Side-chain swaps in a nanobody against a muconolactone isomerase domain-containing protein

The target, a muconolactone isomerase domain-containing protein from Actinomycetota: MNSYMVVATFKDGVTQEEIRELIPAEQAQAKVLEEKGLLGVIKVAMPRRTVFIEAFAQDETDLASTIASLPLAKLWDLEFFATTPPAGTLPQ

The starting binder, a 114-residue nanobody: QVQLQESGGGLVQAGGSLRLSCAASGSISDDDMSGWYRQAPGKQREFVAISYDDVDMRAGSVKGRFTISRDNAKNTVYLQMNSLEPEDTAVYYCNVRRDDVNYWGQGTQVTVSA

Co-folded model of the target and the binder:
Amino acid sequence: MNSYMVVATFKDGVTQEEIRELIPAEQAQAKVLEEKGLLGVIKVAMPRRTVFIEAFAQDETDLASTIASLPLAKLWDLEFFATTPPAGTLPQ
Amino acid sequence: QVQLQESGGGLVQAGGSLRLSCAASGSISDDDMSGWYRQAPGKQREFVAISYDDVDMRAGSVKGRFTISRDNAKNTVYLQMNSLEPEDTAVYYCNVRRDDVNYWGQGTQVTVSA
Repeated sequence: MNSYMVVATFKDGVTQEEIRELIPAEQAQAKVLEEKGLLGVIKVAMPRRTVFIEAFAQDETDLASTIASLPLAKLWDLEFFATTPPAGTLPQ
Repeated sequence: QVQLQESGGGLVQAGGSLRLSCAASGSISDDDMSGWYRQAPGKQREFVAISYDDVDMRAGSVKGRFTISRDNAKNTVYLQMNSLEPEDTAVYYCNVRRDDVNYWGQGTQVTVSA
């Protein structure tokens, strides 16, 4: 399992109504993925129309599949960042 | 079993365009996750774009420059690549994911010269 930070930016023209309609399903699916150990912390920065998702996957192919299962994914442009612990930890 | 064949790669100057095609040997449906990944030397294969049902996802690094499209009647997935940069140099792989099984093409080289 590799650690990732997913930066999800809402596409131009996406309305708050579209987002609101999907939130219950999004929360349900996010809980399922969290229980599988595939998602961690989620933070929202709505003034910048951005969601930060800590995720865990074998590779970016699995990561993309996991993120695509979220109802809001159709409204996002995505960037995946592979992450490691801060400097001073033992990577071995 | 799905067999995938990429085409359209090559050498292009920075700022140029290429269109990649991926022909599948069998039917591609909206239930299949179709996409493009790339691998530069010394790096792991990375996500570029996928199309799945009504979801189109693109890597932020290619936003506004690359567009994925699909022609199910031709069993073909496309990647339109505009405003190419040297950092886009990689082998580009077509992927179809069906029932959690990944099928890969052999890849097509894209080289962007300064």

The site combines a helical face of the target, including Thr61, Ala64, Ser65 and Ala68, with a strand carrying Leu78 and Phe80. The binder meets it mainly through its CDR2 loop and neighbouring framework, with help from CDR1 and CDR3. Numbering is sequential along each chain and follows no antibody scheme. All structures and binding effects here are computed, and none is measured.

We begin by swapping binder arginine 58 to leucine, in CDR2. Predicted affinity stays about the same. Arg58 forms a salt bridge with target Asp77 and a backbone hydrogen bond with target Leu78, whereas leucine only grazes both. The salt bridge therefore seems dispensable. The starting design remains the running best.

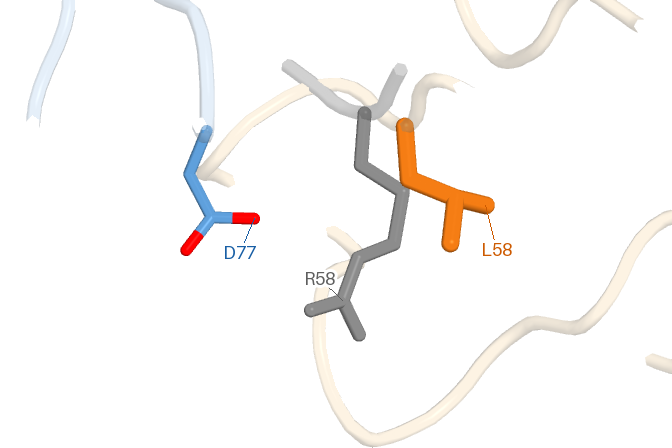
Arginine 58 to leucine near target Asp77, with the old side chain gray, the new one orange and the target blue. Each close-up shows one of several predicted models, with close polar atoms joined by dashes; a bond that most other predictions lack is treated as absent in the text.

The next mutant changes alanine 59 to phenylalanine, also in CDR2. The result is a loss in predicted binding relative to the running best. Alanine hardly reaches target Leu78, while the ring rests on target Phe80, but binder Asp54 loses its salt bridge to target Lys74. An added contact need not bring a net gain.

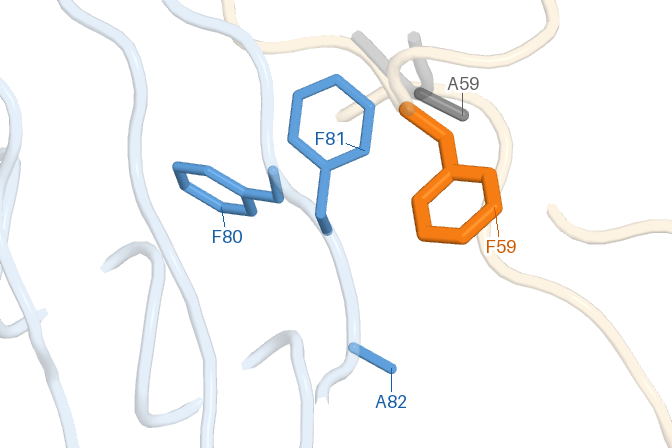
Alanine 59 to phenylalanine, with target Phe80, Phe81 and Ala82.

Now take aspartate 56 to tryptophan, in the same loop. Modelled binding trails that of the running best. A backbone hydrogen bond to target Lys11 disappears and the binder shifts. It gains contacts with target Ala64 and Ala68 but gives up interactions with Glu60, Thr61 and Lys74.

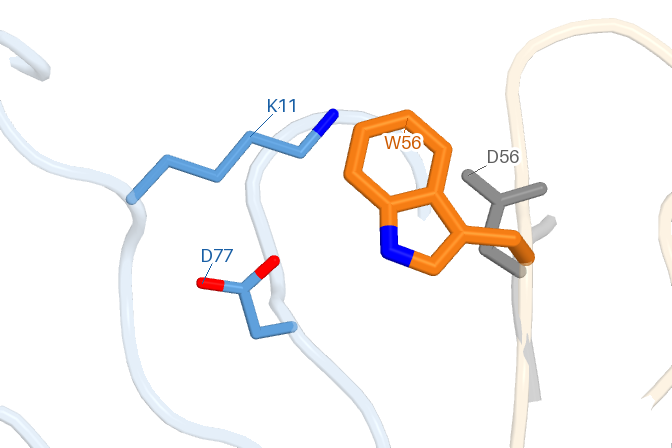
Aspartate 56 to tryptophan, with target Lys11 and Asp77.

In CDR1, the takeaway for methionine 33 to phenylalanine is that predicted binding deteriorates. The ring keeps methionine's contact with target Ser65 and adds Ala68, so the contacts do not explain the loss.

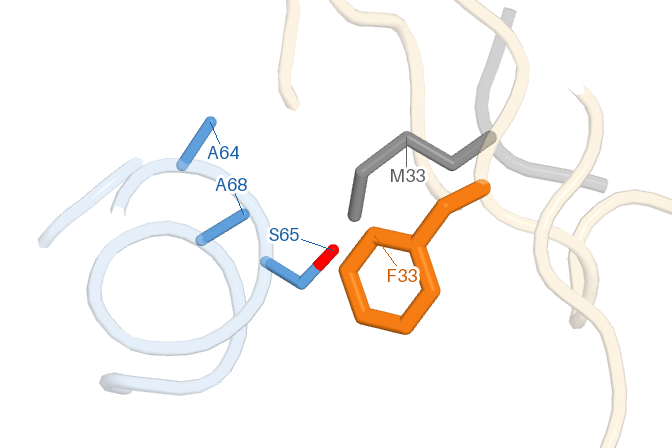
Methionine 33 to phenylalanine, with target Ala64, Ser65 and Ala68.

For arginine 58 to proline, predicted affinity goes down. The bonds to target Asp77 and Leu78 vanish, and binder Met57 also comes off Leu78. Since leucine is tolerated here, the likely trouble is proline's backbone, which is constrained and has no amide hydrogen to offer a strand.

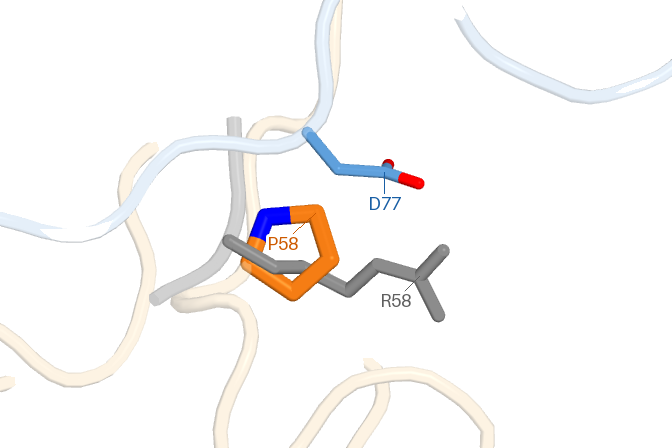
Arginine 58 to proline, with target Asp77.

Swapping tyrosine 52 to phenylalanine removes a hydroxyl from CDR2, and the computed result is a loss in binding. The ring settles against target Ala68, which tyrosine only brushes. Elsewhere, however, binder Asp54, Val55 and Trp104 lose their respective contacts with target Lys74, Ala73 and Thr61.

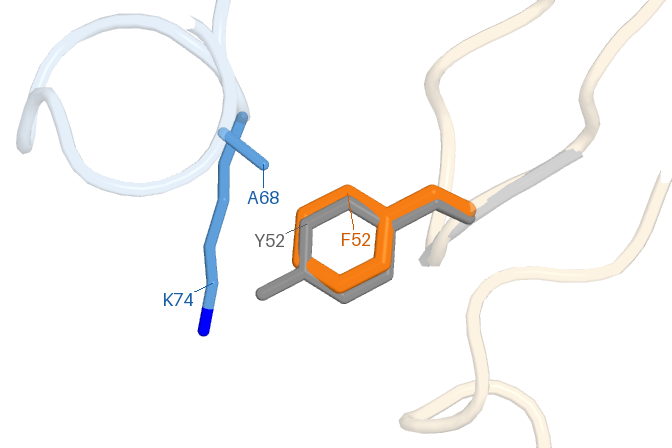
Tyrosine 52 to phenylalanine, with target Ala68 and Lys74.

With arginine 97 to glutamine, in CDR3, predicted binding falls behind the running best. Arginine lies against target Ser65 and pairs with Asp62. Glutamine hydrogen-bonds to Ser65, which apparently does not make up for losing both that salt bridge and the one from binder Asp54 to target Lys74.

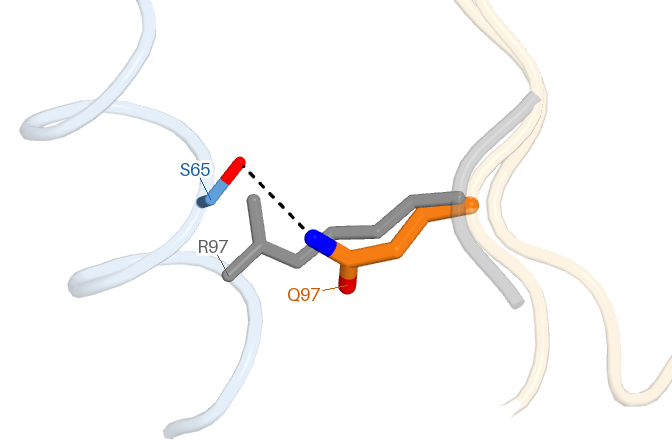
Arginine 97 to glutamine, with target Ser65.

Consider isoleucine 50 to aspartate, in CDR2. Expected binding deteriorates sharply. Isoleucine sits against target Ala64, while the mutant cannot be placed reliably on the target. A plausible reason is the cost of burying a charge against a methyl group.

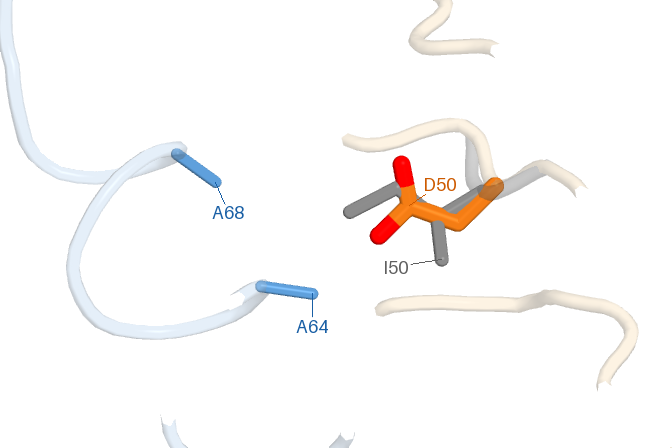
Isoleucine 50 to aspartate, overlaid on the earlier pose with target Ala64 and Ala68.

For methionine 33 to serine, predicted affinity drops. Methionine reaches target Ser65, but serine makes no lasting contact, probably because it is too short.

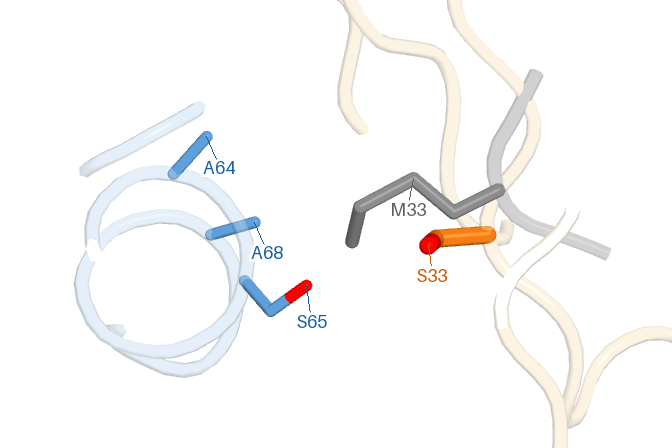
Methionine 33 to serine, with target Ala64, Ser65 and Ala68.

Examining aspartate 56 to valine, we find modelled binding on a par with the running best. The bond to target Lys11 goes and the pose moves. New packing by binder Met33 and Tyr52 on the helix may offset interactions lost by binder Tyr37, Phe47 and Arg58. The swap is not kept.

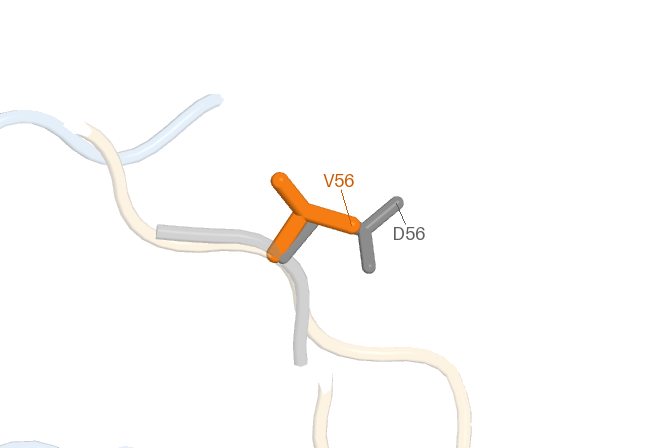
Aspartate 56 to valine, with no target residue near enough to draw.

With aspartate 56 to asparagine, predicted binding surpasses that of the running best, and the swap is carried forward. Asparagine gives up target Lys11 and only skims Leu78. The binder shifts so that its Met33 and Ile50 meet target Thr61, and its Tyr37 trades packing on Thr61 for a hydrogen bond. The hydrogen bond to target Glu60 and binder Asp54's salt bridge are lost. The benefit probably comes from this repositioning, since valine and tryptophan also remove the charge and bring no gain.

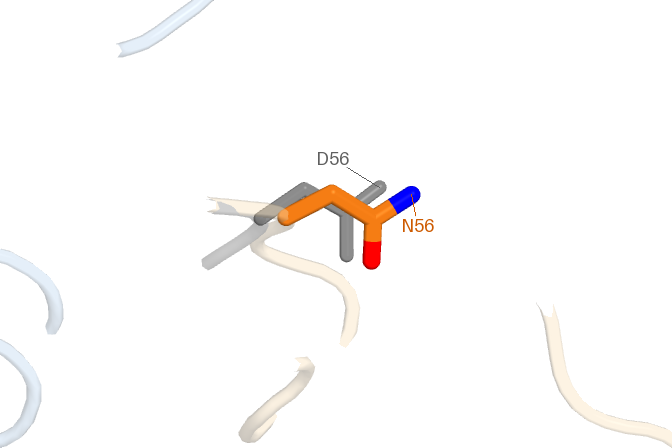
Aspartate 56 to asparagine, with no target residue near enough to draw.

On this background comes methionine 33 to lysine. Predicted binding improves, and this mutant becomes the running best. Methionine here touches target Thr61, Ala64 and Ser65. Lysine lets go of Ala64, keeps the other two and hydrogen-bonds to Ser65, while binder Met57 gains contact with target Ile67. A flexible chain with a polar tip seems to suit these hydroxyl-bearing residues.

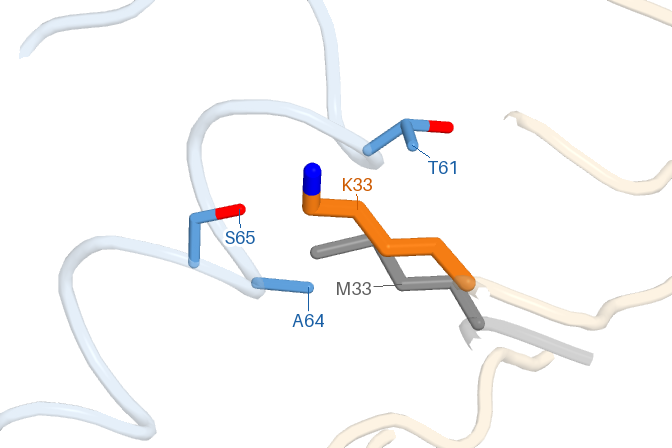
Methionine 33 to lysine, with target Thr61, Ala64 and Ser65.

For tyrosine 52 to leucine, predicted affinity goes down steeply. Both side chains lie against target Ser65 and Ala68, so the damage appears indirect. Binder Lys33 loses its hold on Ser65, and binder Asp53 loses a backbone hydrogen bond to target Lys74.

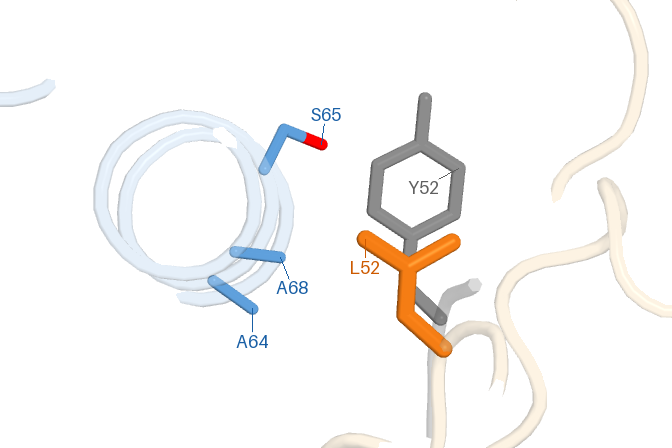
Tyrosine 52 to leucine, with target Ala64, Ser65 and Ala68.

We return to tyrosine 52 to phenylalanine, now alongside binder Lys33 and Asn56. The result is a large loss in computed binding. The ring keeps tyrosine's contacts and adds target Ala64, yet the same Lys33 and Asp53 interactions disappear. This suggests that the hydroxyl helps organize its neighbours in a way the ring alone cannot.

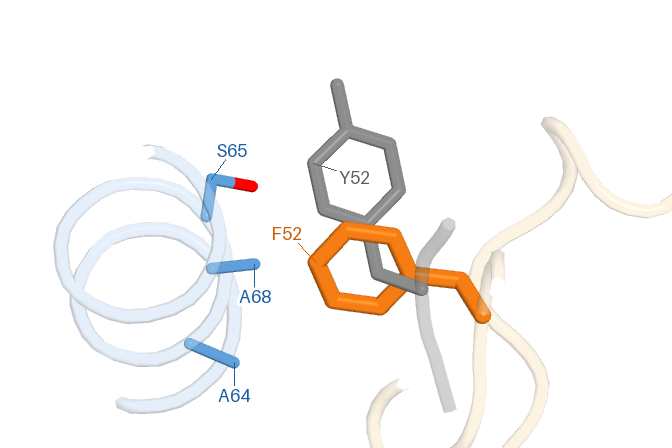
Tyrosine 52 to phenylalanine, with target Ala64, Ser65 and Ala68.

With asparagine 95 to aspartate, in CDR3, modelled binding trails the running best by a wide margin. Asparagine's faint contact with target Thr61 goes, as does binder Tyr37's hydrogen bond to that residue. The new negative charge may be unwelcome near the target's acidic Asp59, Glu60 and Asp62.

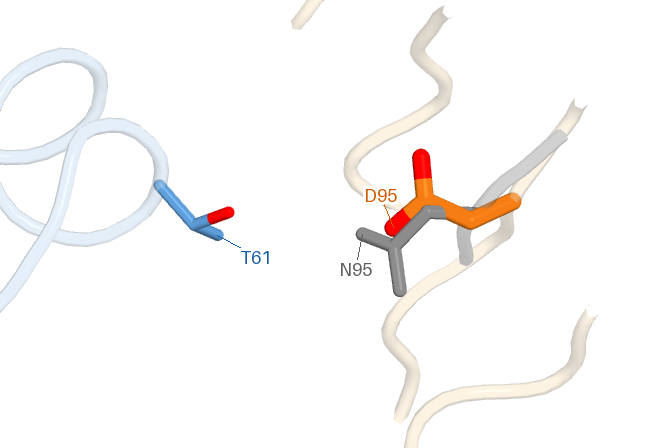
Asparagine 95 to aspartate, with target Thr61.

The takeaway for arginine 97 to leucine is that predicted binding improves, and the swap joins the running best. Leucine keeps arginine's contact with target Thr61 but forfeits salt bridges to target Asp59 and Asp62, and binder Tyr37's hydrogen bond also goes. The contacts alone do not explain the gain. Perhaps leucine covers the threonine methyl at a lower cost in shedding water.

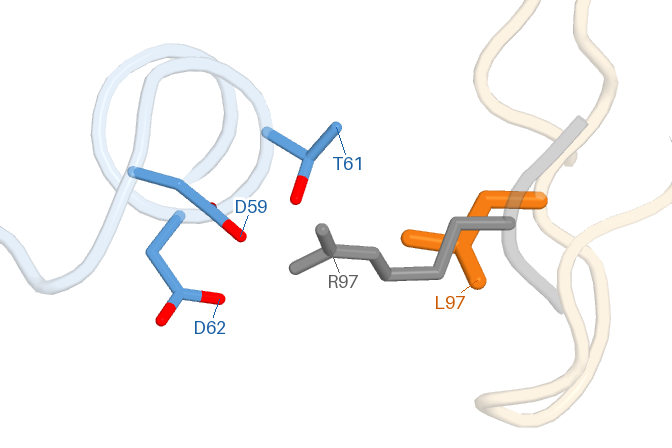
Arginine 97 to leucine, with target Asp59, Thr61 and Asp62.

For tyrosine 52 to asparagine, predicted affinity falls greatly. Firm contact with target Ser65 and Ala68 becomes marginal, and binder Lys33 comes off target Thr61. A polar group without tyrosine's reach and bulk seems insufficient.

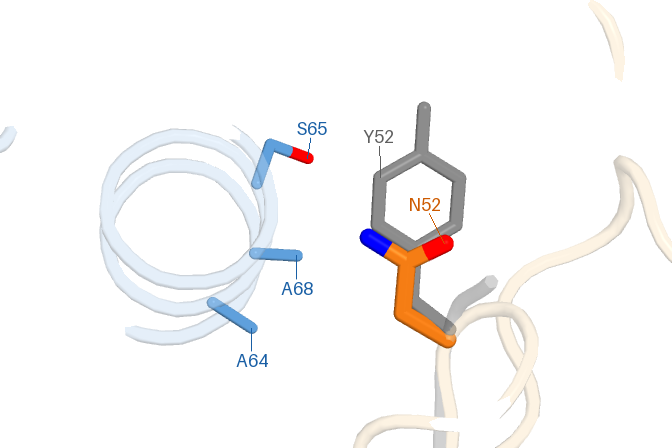
Tyrosine 52 to asparagine, with target Ala64, Ser65 and Ala68.

Swapping arginine 58 to glutamate gives a large loss in predicted binding. In the running best, this residue's backbone hydrogen-bonds to those of target Leu78 and Phe80, whereas the mutant has no dependable placement. Because neutral leucine is tolerated in the starting design, repulsion from target Asp77 and Glu79 is a reasonable guess.

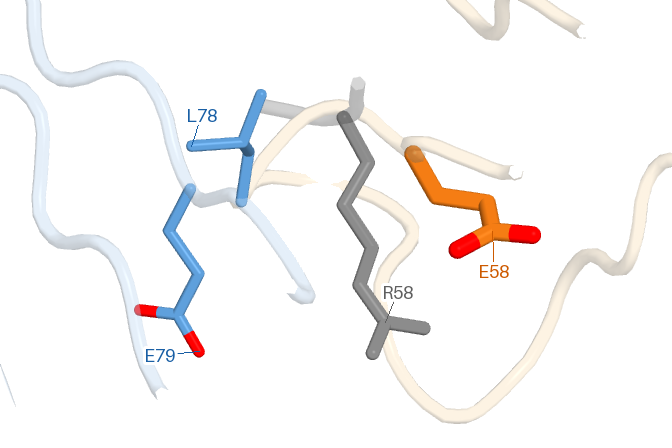
Arginine 58 to glutamate, overlaid on the earlier pose with target Leu78 and Glu79.

The best design overall combines aspartate 56 to asparagine, methionine 33 to lysine and arginine 97 to leucine. It is predicted to bind far better than the start, through a confidently modelled interface.

Its sequence: QVQLQESGGGLVQAGGSLRLSCAASGSISDDDKSGWYRQAPGKQREFVAISYDDVNMRAGSVKGRFTISRDNAKNTVYLQMNSLEPEDTAVYYCNVLRDDVNYWGQGTQVTVSA

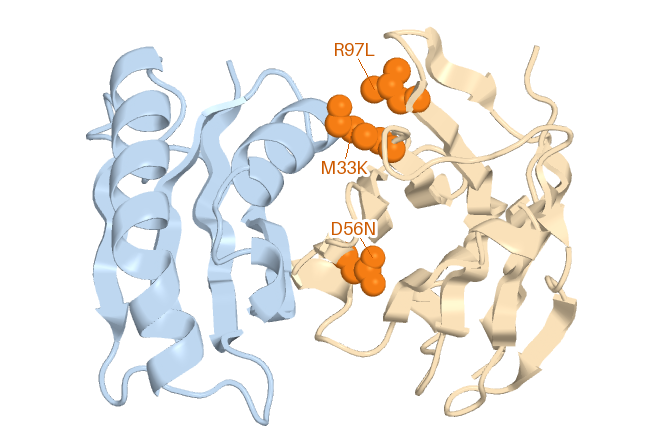
The final complex, with the target pale blue, the binder pale orange and binder Lys33, Asn56 and Leu97 as orange spheres.

Against the target's helical face, the predictions favor close packing with a few well-placed polar groups. That means nonpolar binder Ile50 on target Thr61 and Ala64, binder Leu97 on Thr61, and a long hydrogen-bond donor, binder Lys33, reaching target Ser65. Binder position 52 favors tyrosine, with both ring and hydroxyl, over target Ser65 and Ala68. Nearby, binder Asp53 and Val55 engage target Lys74, and asparagine is preferred at binder position 56 despite making little contact.

Along the target's strand, the favored design bonds the backbones of binder Arg58 and Gly60 to the edge formed by target Leu78 and Phe80, with binder Met57 and Phe47 supplying hydrophobic cover. The predictions argue against acidic residues at binder positions 50, 58 and 95, proline at 58, serine at 33, and the bulky aromatics tried at 33, 56 and 59. They also disfavor every replacement tried for Tyr52, even those that preserve its packing.